User: The target is a bacterial chemotaxis protein.

Target sequence: MLLNKLIPTWNEKYSIHDTMIDIQHQKLCELASKVESAVYKFVKREELKEILTELFNYMKEHFSNEEDYMQEIHYPYLNEHKIMHKISFVICLILYKT

Starting minibinder: SEELIQEILEIMAKHLKKLIKVKHEIFEEAKKIEDEKERRKRIFELNSKVDYIFFPELFSSLEKLIEKLNQ

Here is the predicted structure of the unmutated complex.
């Protein structure tokens, strides 16, 4: 895509002063940087699988944190939201088993 | 195939870059909310909508390429 454009590195200005949200945001930035770096080198299947595994684990952890928060605040549509997360996991599992 | 792996990585980078940009916009909007409880609720609402759209689109874009790679 854009040559010389760097994916943003975590910066304290991005903080919203919520530890769980900030940590999740930071992990996403780190994953994105890893993928961008991999674009500029020859990656073999093992490294690609590791990167896909990291993406899957990020999604799994992120959705779990959302569900925990919904539970904590007694969010009235939690069950409906869990169904949407399960659909996303099914698609991801199909790709991951490949 | 090195070309398939490269294409997969470029698609991932493109989608992740867009997700980060949207997340930064969400956080900048949320910073304007002074009440901590209201701010967390707003971030949750926006993140949930974005994640619900983002991940299925990413995996749909990658599905055929990953299948070809495994042949």
């Amino acid at each position: 895509m854009l040559l010389n454009k760097l994916i943003p590195t975590w910066n304290e200005k991005y903080s919203i002063h919520d530890t769980m949200i900030d940590i999740q945001h930071q992990k996403l930035c780190e994953l994105a940087s890893k993928v961008e770096s991999a674009v500029y080198k020859f990656v073999k299947r093992e490294e690609l699988k590791e990167i896909l595994t990291e993406l899957f684990n990020y999604m799994k952890e992120h959705f779990s944190n959302e569900e925990d928060y919904m539970q904590e605040i007694h969010y009235p549509y939690l069950n409906e939201h869990k169904i949407m997360h399960k659909i996303s996991f099914v698609i991801c599992l199909i790709l991951y088993k490949t | 195939s090195e070309e398939l792996i490269q294409e997969i990585l470029e698609i991932m980078a493109k989608h992740l870059k867009k997700l980060i940009k949207v997340k930064h916009e969400i956080f900048e909007e949320a910073k304007k909310i002074e009440d901590e409880k209201e701010r967390r609720k707003r971030i949750f609402e926006l993140n949930s909508k974005v994640d619900y759209i983002f991940f299925p689109e990413l995996f749909s874009s990658l599905e055929k390429l990953i299948e070809k790679l495994n042949q």

All structures and binding effects here come from computational prediction, not laboratory measurement.

Should I expect L58I+E63M to boost binding?

Reply: No, expect little change. On the binder's second helix, Ile58 meets target Met59, where leucine only grazed Leu55. Binder Met63 rests on target Tyr96, whereas glutamate lay against Leu95. The first helix also trades contacts, and the starting design remains the incumbent.

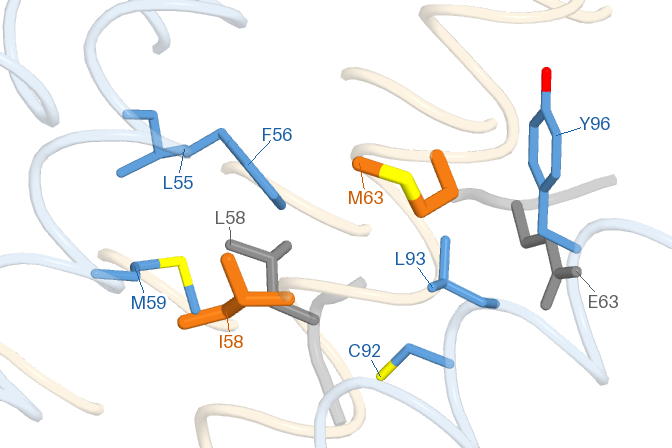
L58I+E63M near target Leu55, Met59 and Tyr96, with the old binder overlaid on the new pose, old side chains gray, new ones orange and target residues blue. Each close-up shows one of several predicted models, with close polar atoms joined by dashes; some don't hold up in repeat predictions, and the text doesn't count them.

User: Say what E63M+E67K does to the interaction.

Reply: Nothing notable; it is predicted to hold. Binder Met63 lies against target Leu95 as glutamate did, and position 67 makes no lasting contact with either charge. Neither substitution is kept.

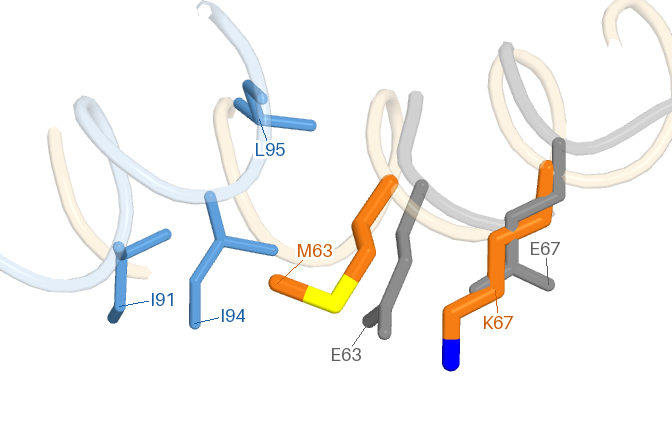
E63M+E67K beside target Ile91, Ile94 and Leu95.

User: Does L16F+K17A make the association less stable?

Reply: No, the modelled association becomes more stable. On the first helix, Phe16 keeps leucine's contacts with target Ala32 and Val35 and adds Leu28 and Leu31. Binder Ala17 brushes target Leu6 and Ile7, where lysine had no steady partner. The larger ring plausibly fills this nonpolar patch better, though the pair shares the credit. This candidate becomes the incumbent.

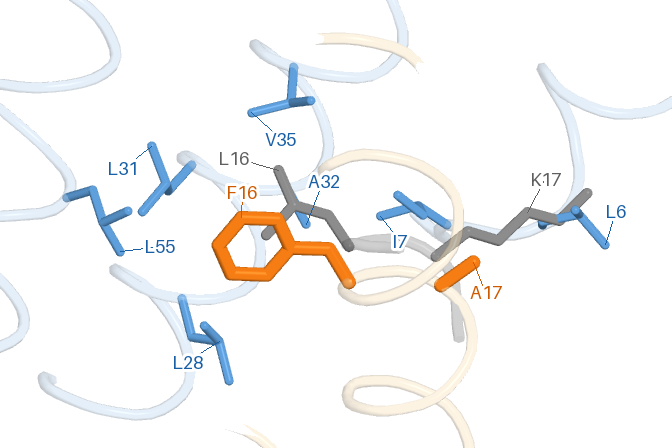
L16F+K17A among target Leu6, Ile7, Leu28, Leu31, Ala32 and Val35.

User: After E10L+F55R, does the binder attach better?

Reply: No, it is predicted to attach far less well. Binder Leu10 touches target Val39, as glutamate did. On the second helix, Phe55 lay against target Met59, Phe63 and Met84, and arginine retains only Phe63. Placing a charge among these oily side chains is probably costly. The incumbent stays.

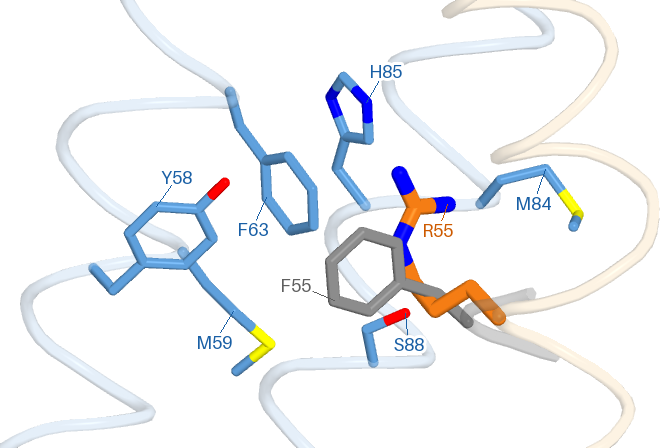
F55R near target Met59, Phe63 and Met84.

User: Does Q6M+L9W improve complementarity at the interface?

Reply: No, predicted binding worsens sharply. Early in the first helix, Met6 cannot make glutamine's hydrogen bond to the backbone of target Val39. Binder Trp9 keeps target Leu48 and exchanges Ala38 for Val35, Ile51 and Leu52, while neighbouring Ile5 and Met12 lose contacts. The lost bond or crowding by tryptophan could be responsible, and both substitutions are dropped.

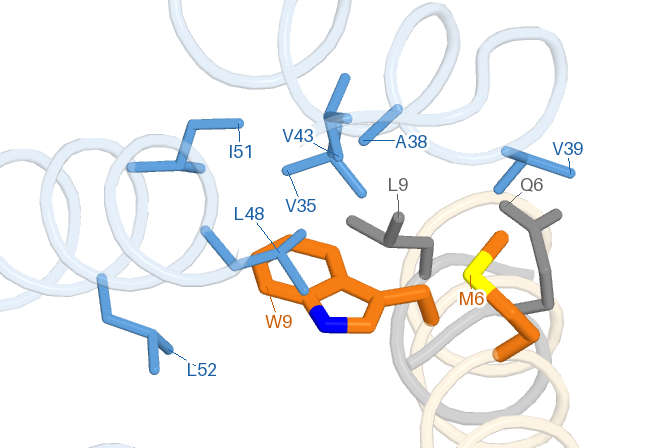
Q6M+L9W near target Val35, Ala38, Val39, Leu48 and Leu52.

User: Should I expect a boost from K31D+R40H?

Reply: No, expect about the same binding. Binder Asp31 gives up lysine's hydrogen bond to the target Lys13 backbone and its contact with Ile16, merely brushing Ser15. Binder His40 replaces arginine's salt bridge to target Asp18 with a hydrogen bond. These polar links seem adaptable, and the incumbent stands.

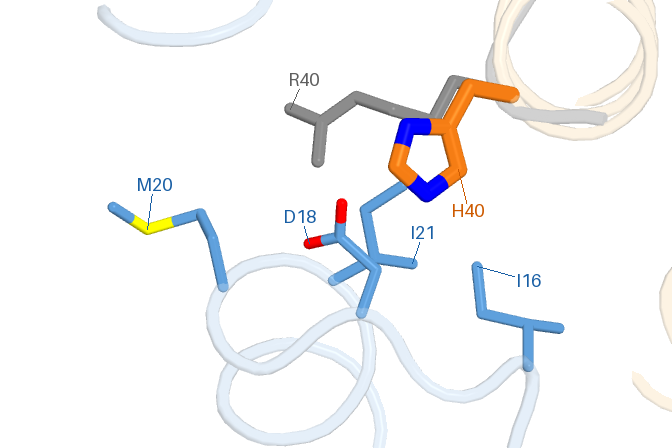
R40H beside target Asp18.

User: What does I8N+F44R do to the interaction?

Reply: It loosens it greatly in the prediction, and the pose shifts. Binder Asn8 loses isoleucine's contact with target Leu48. Binder Phe44 covered target Glu66, Tyr69, Met70, Ile73 and Tyr75, whereas arginine turns to Ile21 and forms a salt bridge with Asp18. That bridge apparently cannot repay the nonpolar packing lost on both helices, so the candidate is discarded.

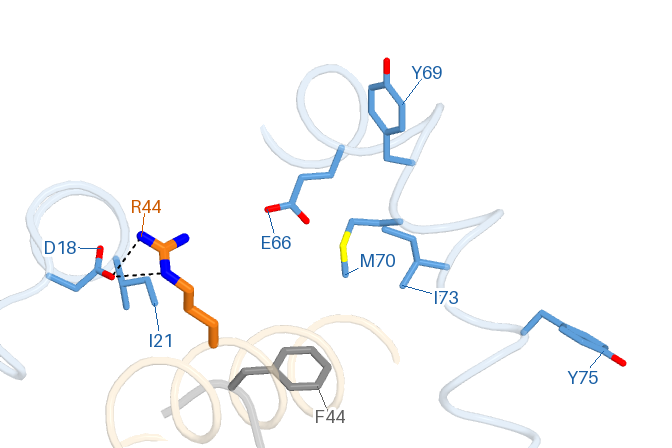
F44R with target Asp18, Ile21, Tyr69 and Met70.

User: Does E28A+F59Q destabilize the association?

Reply: Yes, it is computed to be less stable. Binder Glu28 only skimmed target Lys13, and alanine has no steady contact. Binder Phe59 sat among target Leu55, Met59, Ser88, Ile91 and Cys92, but glutamine reaches just Val90 and Ile91. A polar amide likely suits this largely hydrophobic pocket poorly. The incumbent is retained.

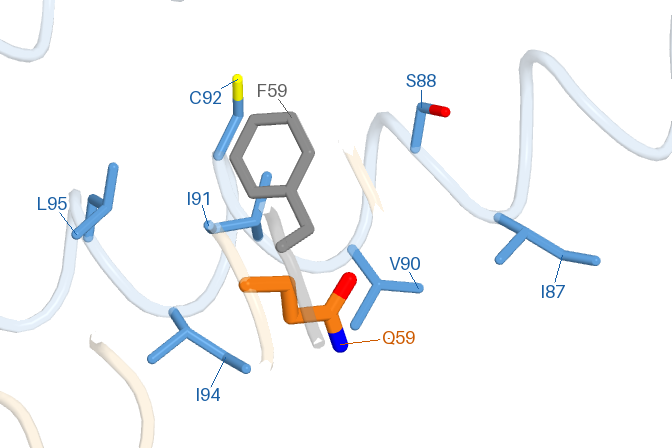
F59Q near target Ser88, Val90, Ile91 and Cys92.

User: Does the binder attach better with R39E+I43V?

Reply: No, about as before, by prediction. Early in the second helix, Glu39 leans on target Ile16, which arginine hardly reached. The shorter Val43 keeps target Ile16 but loses Ile21. These small changes may offset each other, and neither carries forward.

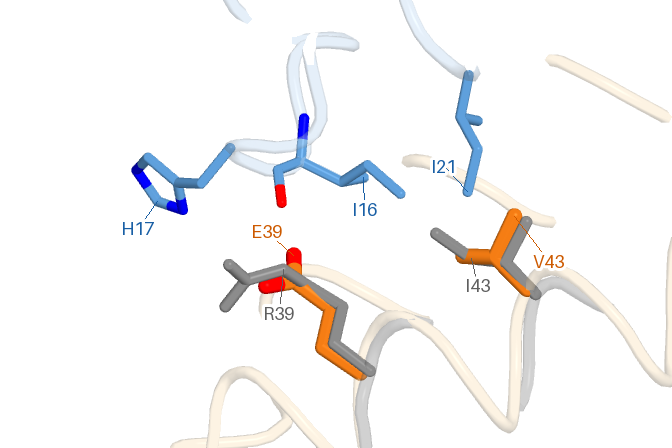
R39E+I43V beside target Ile16 and Ile21.

User: Does Y52F+F59Y improve the fit?

Reply: No, predicted binding is much worse. Binder Phe52 keeps tyrosine's contacts with target Glu80, His81 and Met84. Binder Tyr59 hydrogen-bonds to the target Ser88 backbone and still touches Ile91, but leaves Leu55, Met59 and Cys92. Its hydroxyl may keep the ring from settling into the pocket. The incumbent stays.

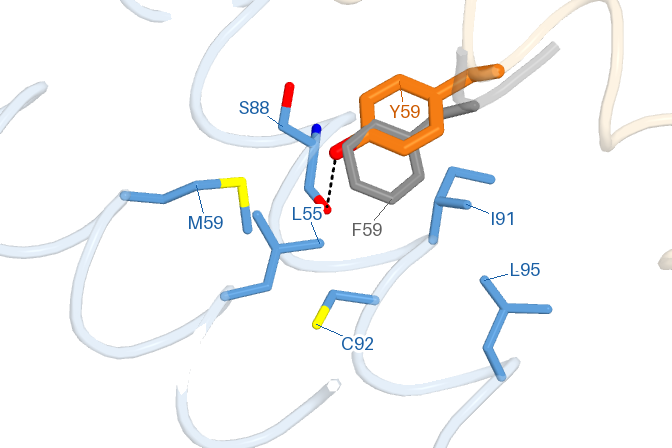
F59Y among target Leu55, Met59, Ser88, Ile91 and Cys92.

User: Should I expect F44Y+L69K to strengthen binding?

Reply: No, expect no real change. Binder Tyr44 rests on target Asn65 and Tyr69, leaving the rest of phenylalanine's patch. Near the binder's end, Lys69 loses only leucine's faint touch on target Thr98. An aromatic ring against target Tyr69 may be enough here. Neither substitution is adopted.

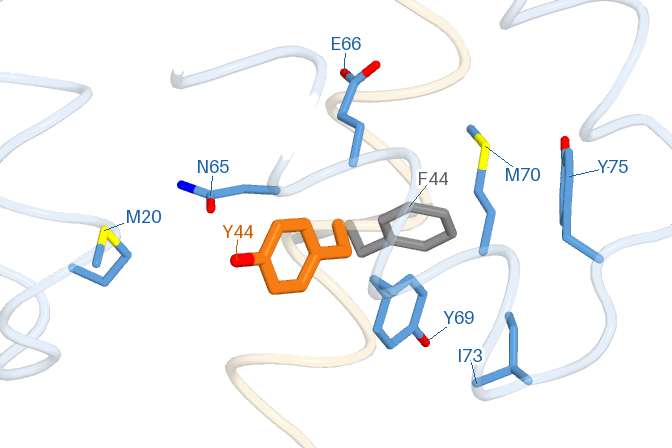
F44Y near target Asn65, Tyr69 and Met70.

User: Say how M12I+Y52K affects the interaction.

Reply: It is predicted to loosen it. On the first helix, Ile12 keeps target Val35 but lacks methionine's reach to Leu52. On the second, Lys52 retains target His81 and loses tyrosine's contacts with Glu80 and Met84. Thinner packing at either site could explain the decline, and the incumbent remains.

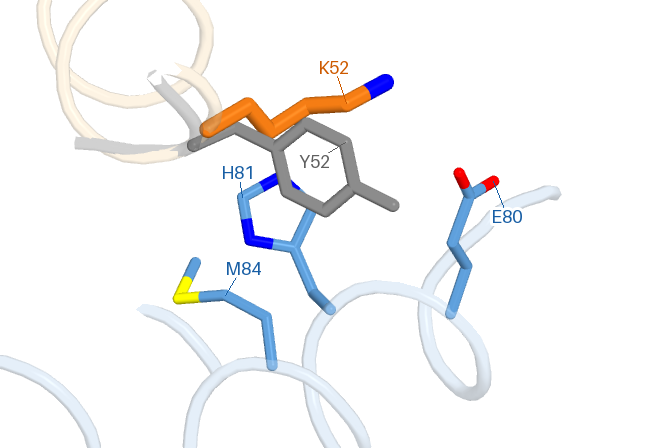
Y52K beside target Glu80, His81 and Met84.

User: Does I20F+F59L make the association less stable?

Reply: Yes, far less stable in the model. Binder Phe20 keeps isoleucine's contacts with target Leu28 and Ala32 but loses Cys29. Binder Leu59 touches target Ile87 and Ile91, leaving most of phenylalanine's pocket. Being hydrophobic may not suffice there, although the bulkier Phe20 could also hurt. The pair is dropped.

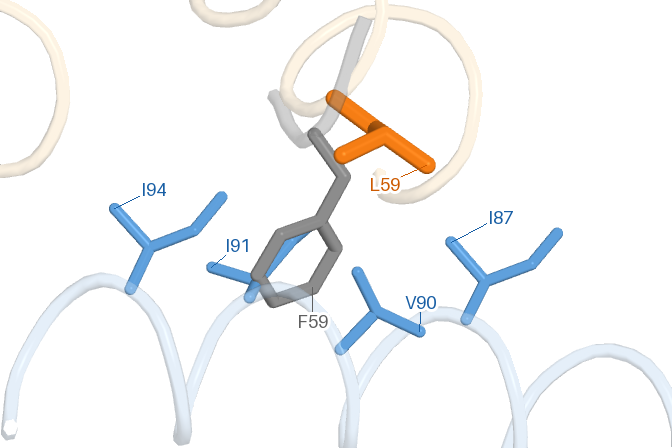
F59L near target Ile87 and Ile91, with the old binder overlaid on the new pose.

User: After F16I+A17D, is attachment better?

Reply: No, it is predicted to be far poorer. No reliable binding arrangement emerges, so new contacts cannot be described. The substitutions remove the binder's ring from target Leu28, Leu31, Ala32 and Val35 and add a charge where alanine neighboured Leu6 and Ile7. Either might disrupt this nonpolar region. The incumbent stands.

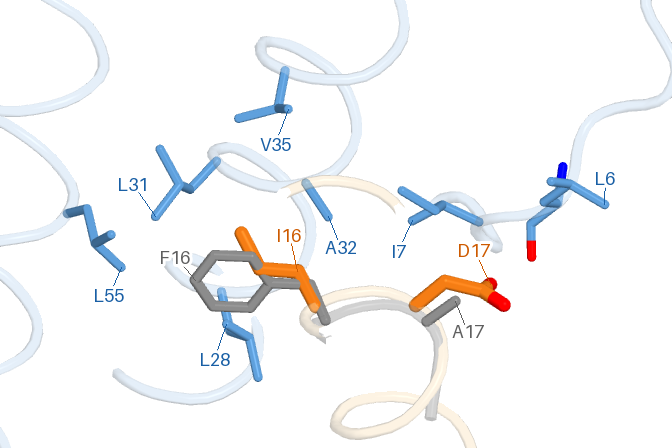
F16I+A17D with target Leu6, Ile7, Leu28, Leu31, Ala32 and Val35.

User: Does A13V+F55M improve complementarity?

Reply: No, computed binding worsens greatly. Binder Val13 presses on target Ile7 and Glu36, where alanine only skirted Val35, Glu36 and Val39. Binder Met55 keeps phenylalanine's partners, target Met59, Phe63 and Met84. The contacts do not explain so large a decline, and the candidate is set aside.

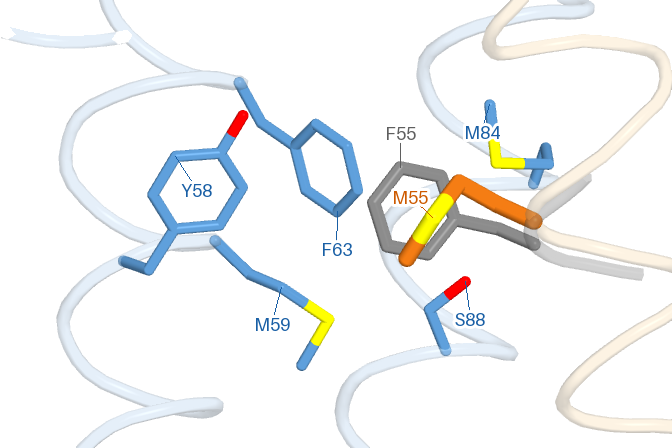
F55M among target Met59, Phe63 and Met84.

User: Should I expect F27E+E63M to boost binding?

Reply: Yes, a boost is predicted. Late in the first helix, Glu27 keeps phenylalanine's contacts with target Ile16 and His25 but loses Ile21. Binder Met63 settles against target Ile91, which glutamate scarcely touched. Elsewhere, binder Phe16 gains target Leu55, and binder Ser48 hydrogen-bonds to target Glu66. Earlier candidates containing E63M were neutral, but had different partners and backgrounds, so neither substitution earns sole credit. This becomes the incumbent.

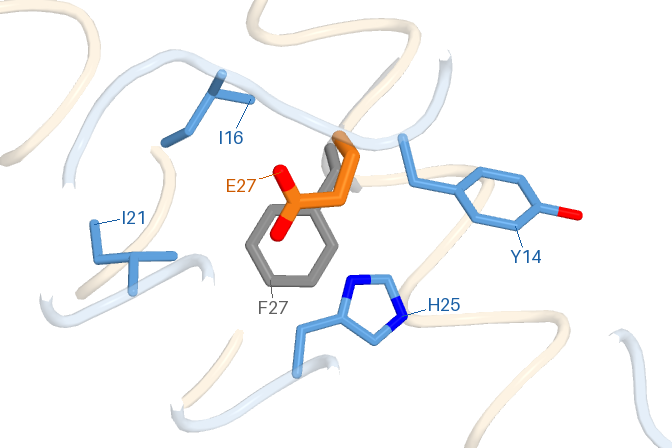
F27E near target Ile16, Ile21 and His25.

User: What does K41R+N47S do to the interaction?

Reply: It loosens it markedly in the prediction, and the binder adopts a different pose. On the second helix, Arg41 meets target Ile73, whereas lysine brushed Tyr69. Binder Ser47 grazes target Ile16, Ile21 and His25, where asparagine had no steady contact. These modest local changes leave the cause unclear. The incumbent stays.

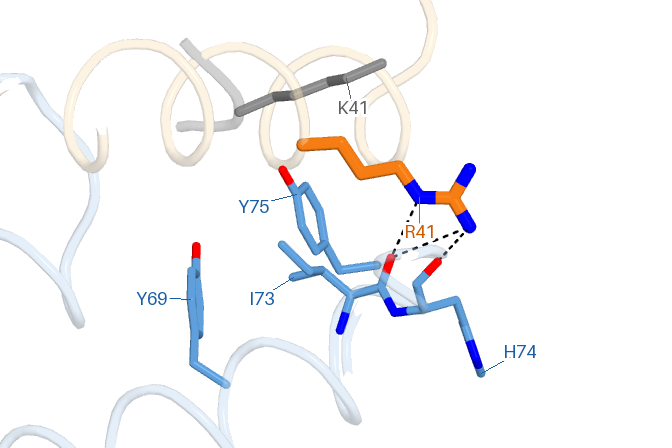
K41R near target Tyr69 and Ile73.

User: Does K41R+F55I make the association less stable?

Reply: Yes, the modelled association is much less stable. Binder Arg41 only skims target Tyr69 and Ile73, much as lysine skimmed Tyr69. Binder Ile55 keeps target Met59 and Phe63 but loses Met84. A flat ring may span this site better than a branched chain, though K41R also appeared in the previous decline. Neither is kept.

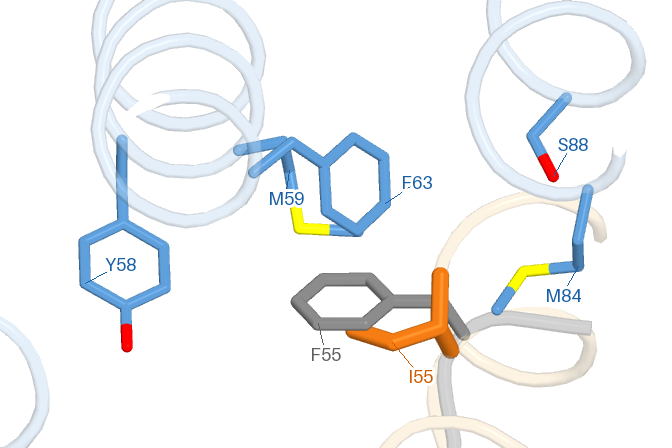
F55I among target Met59, Phe63 and Met84.

User: Which design is best overall, and what does this target want?

Reply: The best carries L16F+K17A+F27E+E63M and is predicted to bind far better than the start, with a confidently modelled interface.

Final sequence: SEELIQEILEIMAKHFAKLIKVKHEIEEEAKKIEDEKERRKRIFELNSKVDYIFFPELFSSLMKLIEKLNQ

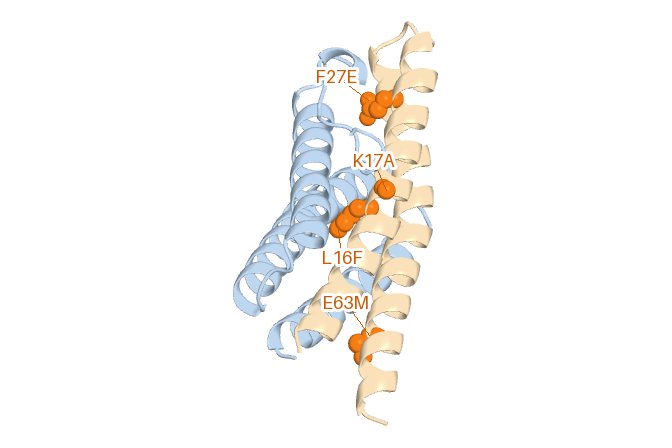
The final complex, with the target pale blue, the binder pale orange and side chains that differ from the start as orange spheres.

The predictions favor well-fitted nonpolar side chains along both binder helices, though paired substitutions make each position's role an inference. On the first helix, they favor Phe16 against target Leu28, Leu31, Ala32, Val35 and Leu55, with a small Ala17 beside it. Binder Ile8, Leu9, Met12 and Ile20 extend that packing, and Gln6 hydrogen-bonds to the target Val39 backbone.

On the second helix, they favor Phe55 against target Met59, Phe63 and Met84, and Phe59 in the pocket around target Leu55, Met59, Ile91 and Cys92. Every candidate replacing either ring fares worse. Aromatic side chains also suit binder position 44, against target Tyr69, and position 52, against target His81 and Met84.

Binder positions 31, 39, 40, 67 and 69 appear tolerant of changes in charge, and the best design accommodates Glu27 and Met63. The predictions argue against polar or charged replacements in the nonpolar patches, extra bulk at binder positions 9, 13 and 20, and trading established packing for a new hydrogen bond or salt bridge.